# Nanobody design against a methyltransferase FkbM domain-containing protein from Paralvinella palmiformis

Target sequence: MLNACLSPTRKATTLNFTQYGTAGGLTDLIPDEQREFFGYKRKPIEIQCFPLYSILSALGIKKIDYFSLDIEGPEVEVLQTIPLNEIIINVLSVEKRIMNNPNGTAKKIDDIIRVLKPYGYHMERIVYLDVIVSRLPTN

Starting nanobody, numbered sequentially along the chain: QVQLQESGGGLVQAGGSLRLSCKASGITFSNFDFTWYRQAPGKERELVALIFIGDATYTVDSVKGRFTISRDNVQNTVYLEMNNLKPEDTAVYYCNAQDEDYRREYWGQGTQVTVSS

This is the structural model for those sequences.
């Protein structure tokens, strides 16, 4: 099983993973009632991270209709690594929540829009933990 | 029974002001995030402004500096103060309430705002 994350830079790198954050289901084998305990209290581990574009290029993917980005923190940084003029992503769902920090959440929404606006994206709606953005047809 | 009731819409000349209200009943008001959306004829609904639990706010660029969202937890009411209104602000405005933890969402019926040139 490959244990990897999305790099917040355009380079493959190794990062310390926090007890609260991951790009996927790290606790599949732990009972539900203990999953939050172990996931939140485990000491950080080093994990290999790849730029999303590097992964998509390796798979030959240039068009995505819907992409959900929920990696518990560096969503804005990861978005900045994507050449959105080369990769067509029609709709993005990006996690906006910063736990117990509504001012930080508001700023994160602003940062998401600031990064995506030059590529023609606009905010569609808020759905629970996520902001949904889409790109208007240029033609 | 949960109800979100918008009011305060109407006809106003360009440059004018309106205050929209969204009165909530049947929910624990202080546990919800509130959002104003608007929909012009023939267009998709778009987000305008959002207020979180704890009163942090977000306002989209097209209305920033002109519109202000606020809430009154005693009156269970959310407001949208709209100043320097423009014809492109003409739309039905909807109040939305979401509780992220319990994934509950409610919509109002909408109130018409019409800005004449």
């Amino acid at each position: 099983m490959l244990n990897a994350c999305l790099s917040p830079t355009r380079k493959a790198t190794t990062l310390n993973f926090t007890q609260y954050g991951t790009a996927g289901g790290l606790t599949d084998l732990i009972p539900d009632e203990q999953r939050e305990f172990f996931g939140y209290k485990r000491k950080p581990i080093e994990i290999q991270c790849f730029p999303l574009y590097s992964i998509l290029s390796a798979l030959g993917i240039k068009k995505i209709d819907y992409f959900s980005l929920d990696i518990e923190g560096p969503e804005v940084e990861v978005l900045q690594t994507i050449p959105l003029n080369e990769i067509i992503i029609n709709v993005l769902s990006v996690e906006k929540r910063i736990m117990n920090n509504p001012n930080g959440t508001a700023k994160k929404i602003d940062d998401i829009i600031r990064v995506l606006k030059p590529y023609g994206y606009h905010m569609e709606r808020i759905v629970y933990l996520d902001v949904i953005v889409s790109r208007l047809p240029t033609n | 029974q949960v109800q979100l009731q918008e009011s305060g819409g109407g006809l106003v000349q360009a440059g004018g002001s309106l205050r929209l209200s969204c009165k909530a009943s049947g929910i624990t008001f202080s546990n919800f995030d509130f959002t104003w959306y608007r929909q012009a004829p023939g267009k998709e609904r778009e987000l305008v402004a959002l207020i979180f639990i704890g009163d942090a706010t977000y306002t989209v660029d097209s209305v920033k500096g002109r519109f202000t969202i606020s809430r009154d937890n005693v009156q269970n009411t959310v407001y949208l103060e709209m100043n320097n209104l423009k014809p492109e602000d003409t739309a039905v405005y909807y109040c939305n309430a979401q509780d992220e933890d319990y994934r509950r969402e409610y919509w109002g019926q909408g109130t018409q705002v019409t800005v004449s040139s």

All structures and changes in binding described here are computed, and none has been measured.

## R103Y

What happens when the binder's Arg103, in CDR3, becomes tyrosine? The mutant ranks better than the starting design and becomes the baseline. The start has no reliable modelled placement on the target, whereas Tyr103 makes a backbone hydrogen bond to the target's loop residue Tyr128 and rests against it. Without an earlier pose to compare, the cause of the gain is uncertain.

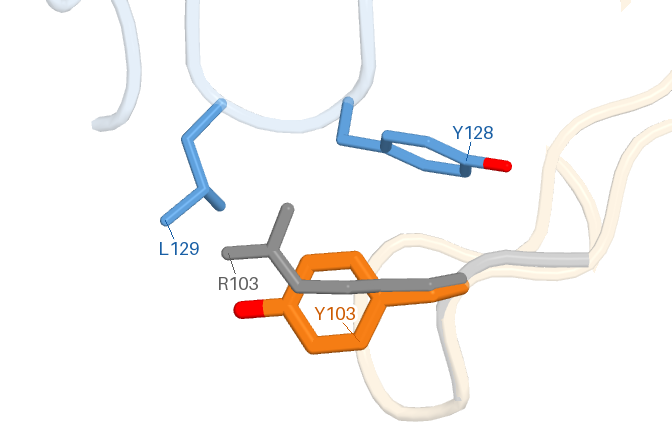
R103Y near target Tyr128 and Leu129, with the old side chain gray, the new one orange and target residues blue. Here and below, any dashes link polar atoms that lie close in one sampled model; the text follows the consensus of the predictions, so the two can differ.

## Y58V

How does valine fare in place of Tyr58 in CDR2? The replacement is predicted to be beneficial and is kept. Tyrosine lay against the target's Ile109, Asp110 and Met123, while valine settles on Ala106 and Ile109. A compact, nonpolar side chain probably fits this helical surface more closely.

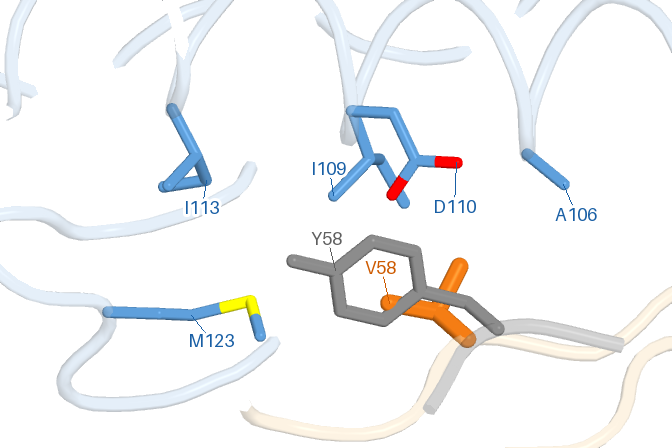
Y58V with target Ala106, Ile109, Asp110 and Met123.

## A56L

What does leucine do in place of Ala56 in CDR2? This mutant ranks far worse, so alanine stays. Ala56 nestles against the target's Pro102 and Asn103, and with leucine the binder has no dependable pose. There is likely too little room for the larger side chain.

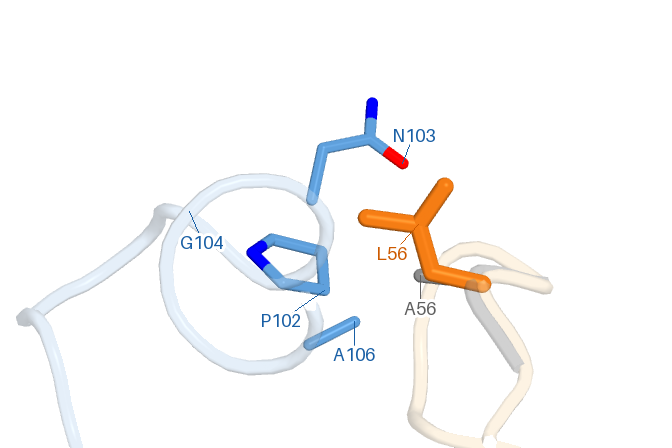
A56L overlaid on the earlier design's pose, near target Pro102 and Asn103.

## L50N and F52G

What follows from changing Leu50 to asparagine and Phe52 to glycine, both in CDR2? The pair is predicted to be strongly deleterious and is dropped. Leu50 contacted the target's Ile126, and Phe52 covered its Pro102, Thr105, Ala106 and Ile109. The mutant cannot be placed with confidence. Stripping away so much hydrophobic surface is a plausible cause, though the share of each replacement is unknown.

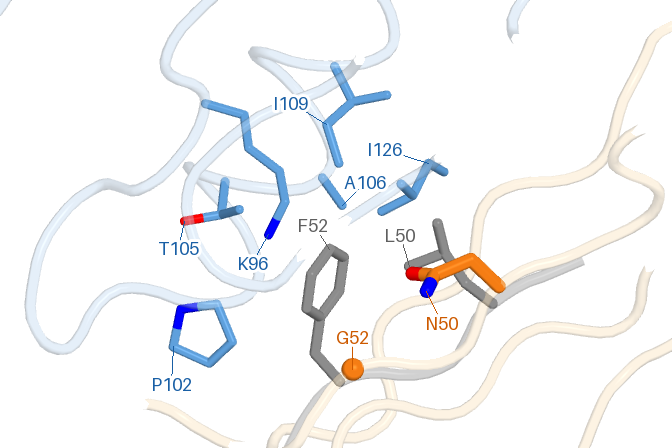
L50N and F52G with target Pro102, Thr105, Ala106, Ile109 and Ile126.

## E105R

How does the design respond to arginine at Glu105 in CDR3? It is far inferior by the score, and glutamate remains. Glu105 formed a salt bridge with Arg125 on a target strand, and the mutant lacks a trustworthy pose. Reversing the charge presumably turns attraction into repulsion.

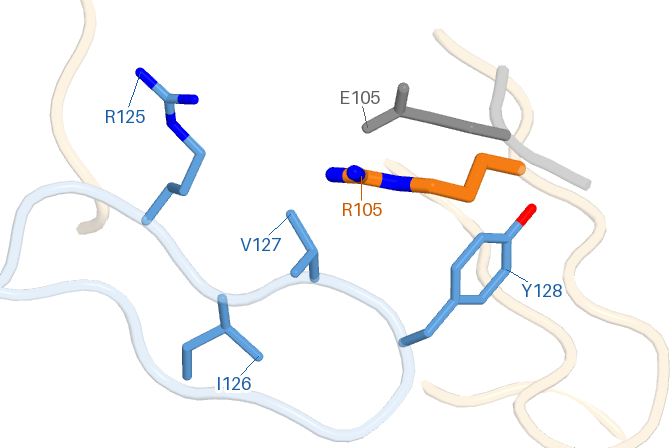
E105R beside target Arg125 and Tyr128.

## Y102E and R104T

What if CDR3 takes glutamate for Tyr102 and threonine for Arg104? The mutant ranks better, and both replacements enter the baseline. The contacts do not explain why: binder position 102 has no consistent partner before or after, and position 104 only grazes the target's Tyr128 in either form. A more negative loop may suit the nearby basic target residues, but neither replacement can be credited alone.

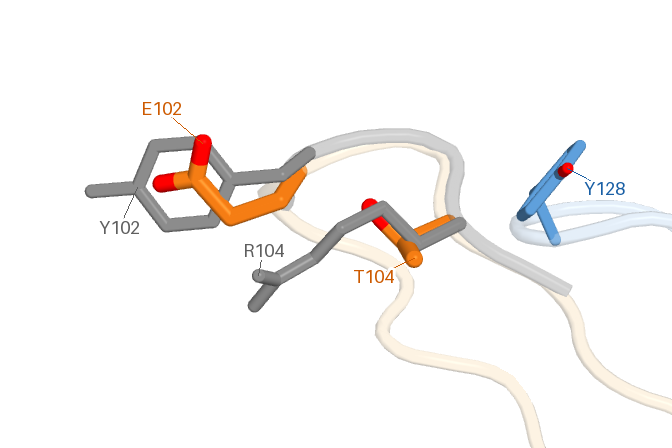
Y102E and R104T near target Tyr128.

## L50F

What is the effect of phenylalanine at Leu50 in CDR2? It is predicted to be deleterious and is not kept. Both side chains meet the target's Ile126, but the binder's Gln98 loses its packing with Ile126, and its Glu105 loses contact with Tyr128. The bulkier ring may shift the binder enough to loosen CDR3.

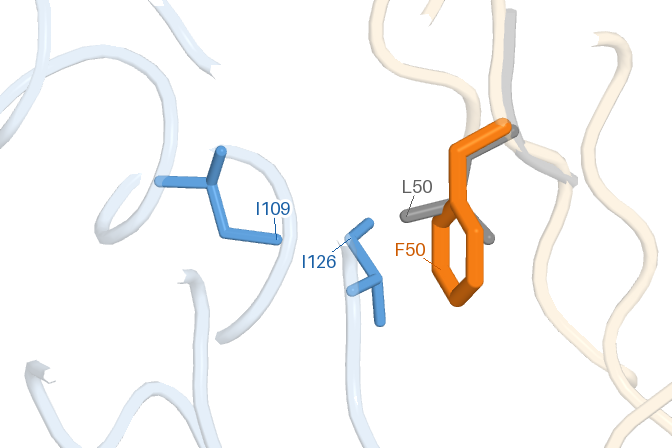
L50F with target Ile109 and Ile126.

## Y103R

What happens if Tyr103 in CDR3 returns to arginine? The change is predicted to be neutral, and the baseline keeps tyrosine. Arginine makes the same backbone hydrogen bond to the target's Tyr128 and also lies against it. A backbone bond does not require a particular side chain, and the earlier advantage of tyrosine seems to have depended on the surrounding sequence.

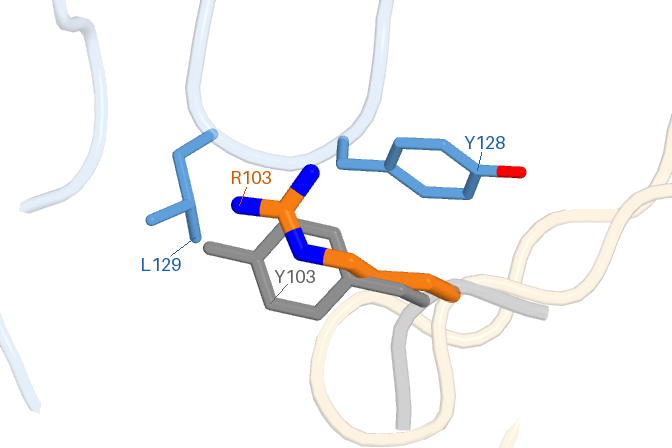
Y103R near target Tyr128 and Leu129.

## G54N and D101N

How do asparagines fare at Gly54 in CDR2 and Asp101 in CDR3? Together they rank worse, and both are discarded. Glycine only brushed the target's Pro102, whereas Asn54 presses against it and hydrogen-bonds to the target's Asn103. Meanwhile, Asn101 trades a salt bridge with the target's Arg97 for a hydrogen bond. Either replacement could be responsible, and the added contacts bring no net gain.

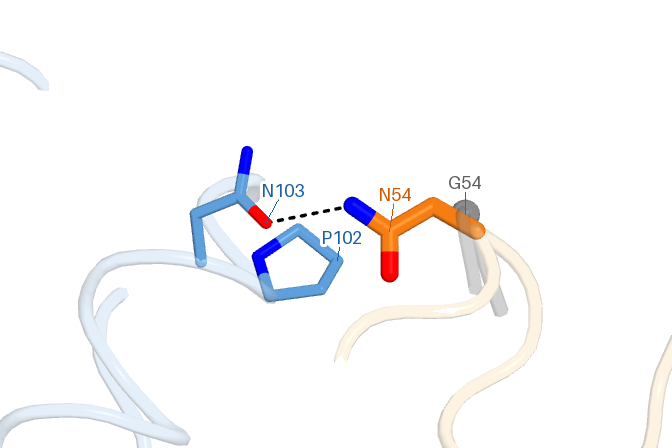
G54N beside target Pro102 and Asn103.

## D101H

What does histidine do at Asp101 in CDR3? The mutant ranks about level with the baseline, which stays unchanged. The salt bridge to the target's Arg97 dwindles to a faint touch, and the binder's Glu105 no longer rests on the target's Tyr128. These contacts appear to contribute little.

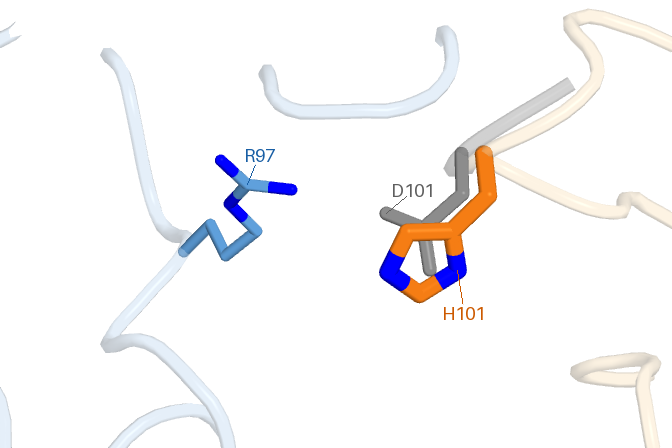
D101H beside target Arg97.

## D101W

And what does tryptophan do at Asp101? This replacement is predicted to be neutral and is not adopted. The bridge to Arg97 disappears, and the ring just reaches the target's Met99. Since two replacements give up that bridge without a clear cost, suspicion for the double asparagine result leans toward G54N, although it is not tested alone.

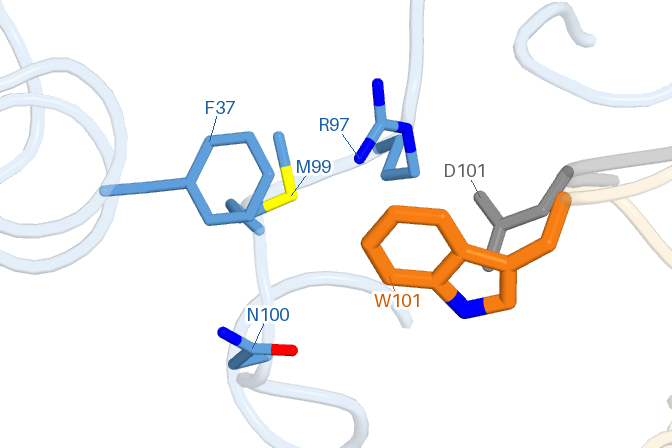
D101W with target Arg97 and Met99.

## V58L

How does leucine compare with Val58 in CDR2? It is inferior by the score, so valine stays. Leucine keeps contact with the target's Ile109 but loses Ala106. The binder's Phe52 also parts from Ile109, and its Gln98 stops packing against Ile126. Together with the tyrosine result, this suggests that larger side chains here hinder close seating on the helix.

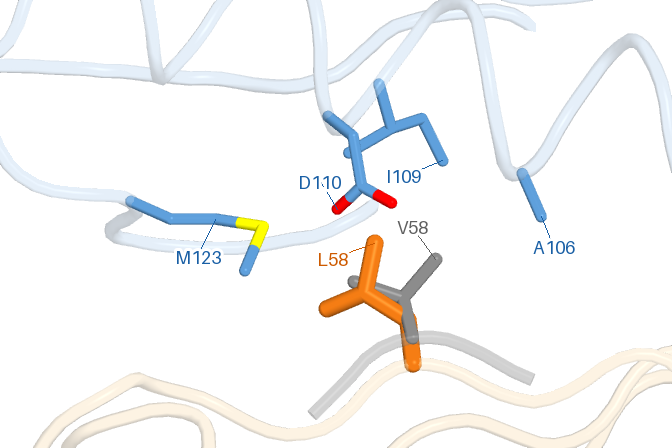
V58L with target Ala106, Ile109, Asp110 and Met123.

## L50I and F52L

What comes of isoleucine at Leu50 together with leucine at Phe52 in CDR2? The pair is predicted to be beneficial and forms the new baseline. Ile50 preserves the contact with the target's Ile126, while Leu52 still covers Pro102, Thr105 and Ala106 but no longer reaches Ile109. Unlike asparagine and glycine, these residues keep the patch hydrophobic, perhaps with a better shape. Their separate effects are unknown.

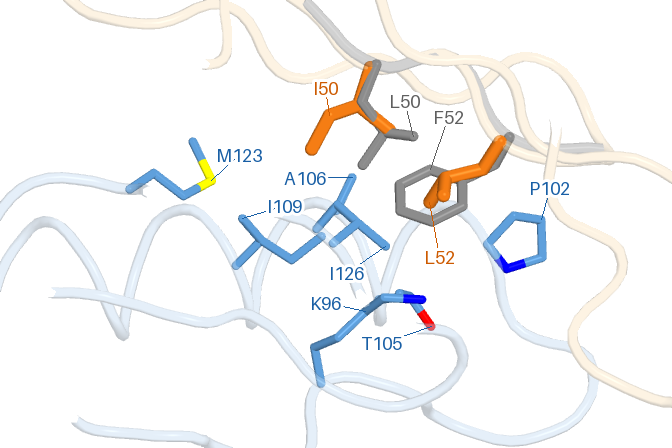
L50I and F52L with target Pro102, Thr105, Ala106, Ile109 and Ile126.

## L52M

What changes with methionine at Leu52 in CDR2? The ranking hardly moves, and leucine is retained. Methionine holds on to the target's Thr105 and Ala106 while giving up Pro102. This site seems to accept more than one medium-sized nonpolar side chain.

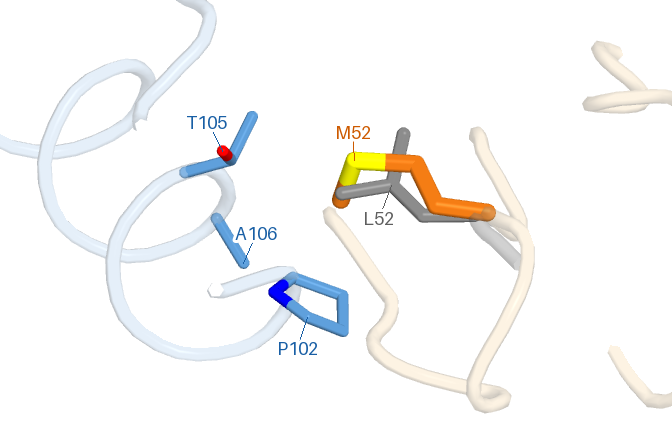
L52M with target Pro102, Thr105 and Ala106.

## D99N

What results from turning Asp99 in CDR3 into asparagine? The predicted effect is neutral, and aspartate stays. Either residue merely skims the target's Tyr128, so this particular negative charge probably does little for the interface.

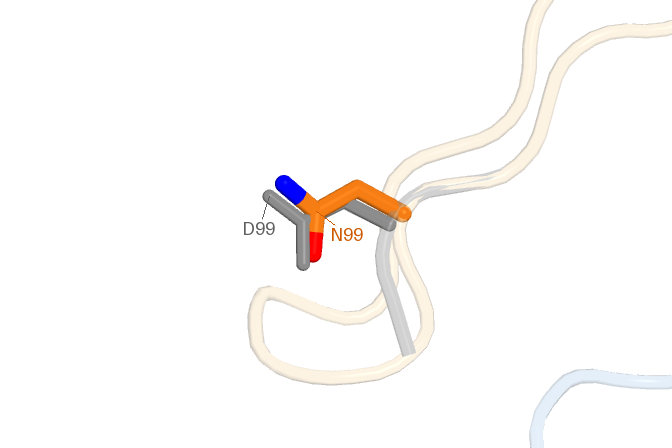
D99N, with no target residue close enough to be drawn.

## E105K

How does lysine fare at Glu105 in CDR3? The mutant ranks far worse and is rejected. Glutamate paired with the target's Arg125 and lay against Tyr128; lysine loses the salt bridge and hardly reaches Tyr128. The binder's Gln98 also loses its packing with Tyr128, and a new contact between its Ile50 and the target's Met123 does not compensate. As with arginine, a positive charge near Arg125 is the likely problem.

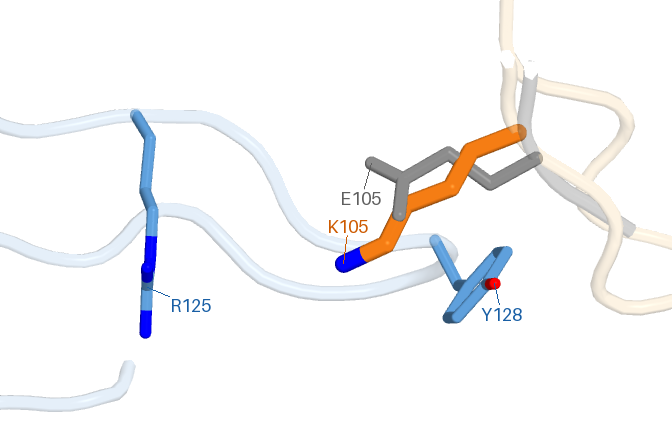
E105K beside target Arg125 and Tyr128.

## The resulting design

The best design carries L50I, F52L, Y58V, Y102E, R103Y and R104T. It ranks far better than the start, and its predicted interface is of moderate confidence.

Final sequence: QVQLQESGGGLVQAGGSLRLSCKASGITFSNFDFTWYRQAPGKERELVAIILIGDATVTVDSVKGRFTISRDNVQNTVYLEMNNLKPEDTAVYYCNAQDEDEYTEYWGQGTQVTVSS

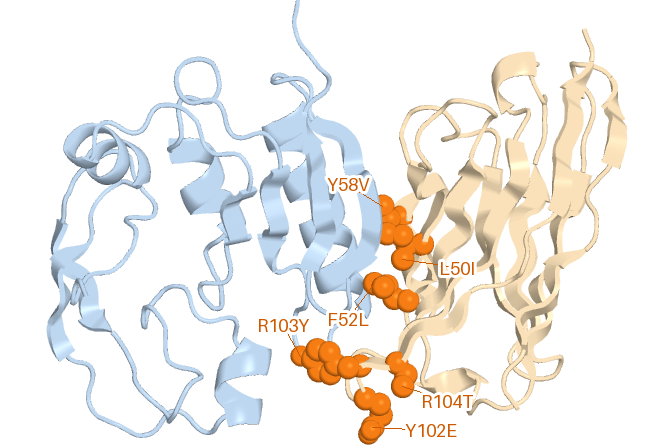
The final complex, with the target pale blue, the binder pale orange and side chains that differ from the start as orange spheres.

## What this target wants from a binder

The predictions favor closely fitted nonpolar side chains in CDR2. Against the target's helical face, from Pro102 to Ile109, that means a small alanine at binder position 56, valine at 58, and leucine or methionine at 52. At 50, isoleucine or leucine suits the target's Ile126.

In CDR3, they favor glutamate at 105, opposite the target's Arg125. Binder positions 99, 101 and 103 tolerate the single replacements tried in the later designs. The favored Glu102 and Thr104 pair has little direct contact with the target.

Other modelled contacts come from positions never varied, so their importance is untested. The binder's Gln98 hydrogen-bonds to the backbone of the target's Ile126 and Tyr128, and its Glu100 forms salt bridges with Lys96 and Arg97. In the framework, Tyr37 and Leu47 lie against the target's strand around Arg125, Tyr37 hydrogen-bonds to the Ile126 backbone, and Asp61 pairs with the target's Lys117. The binder's Arg45 leaves a like charge close to Arg125.

The predictions argue against a positive charge at binder position 105, extra bulk at 50, 56 or 58, removing the hydrophobic side chains at 50 and 52 together, and paired asparagines at 54 and 101.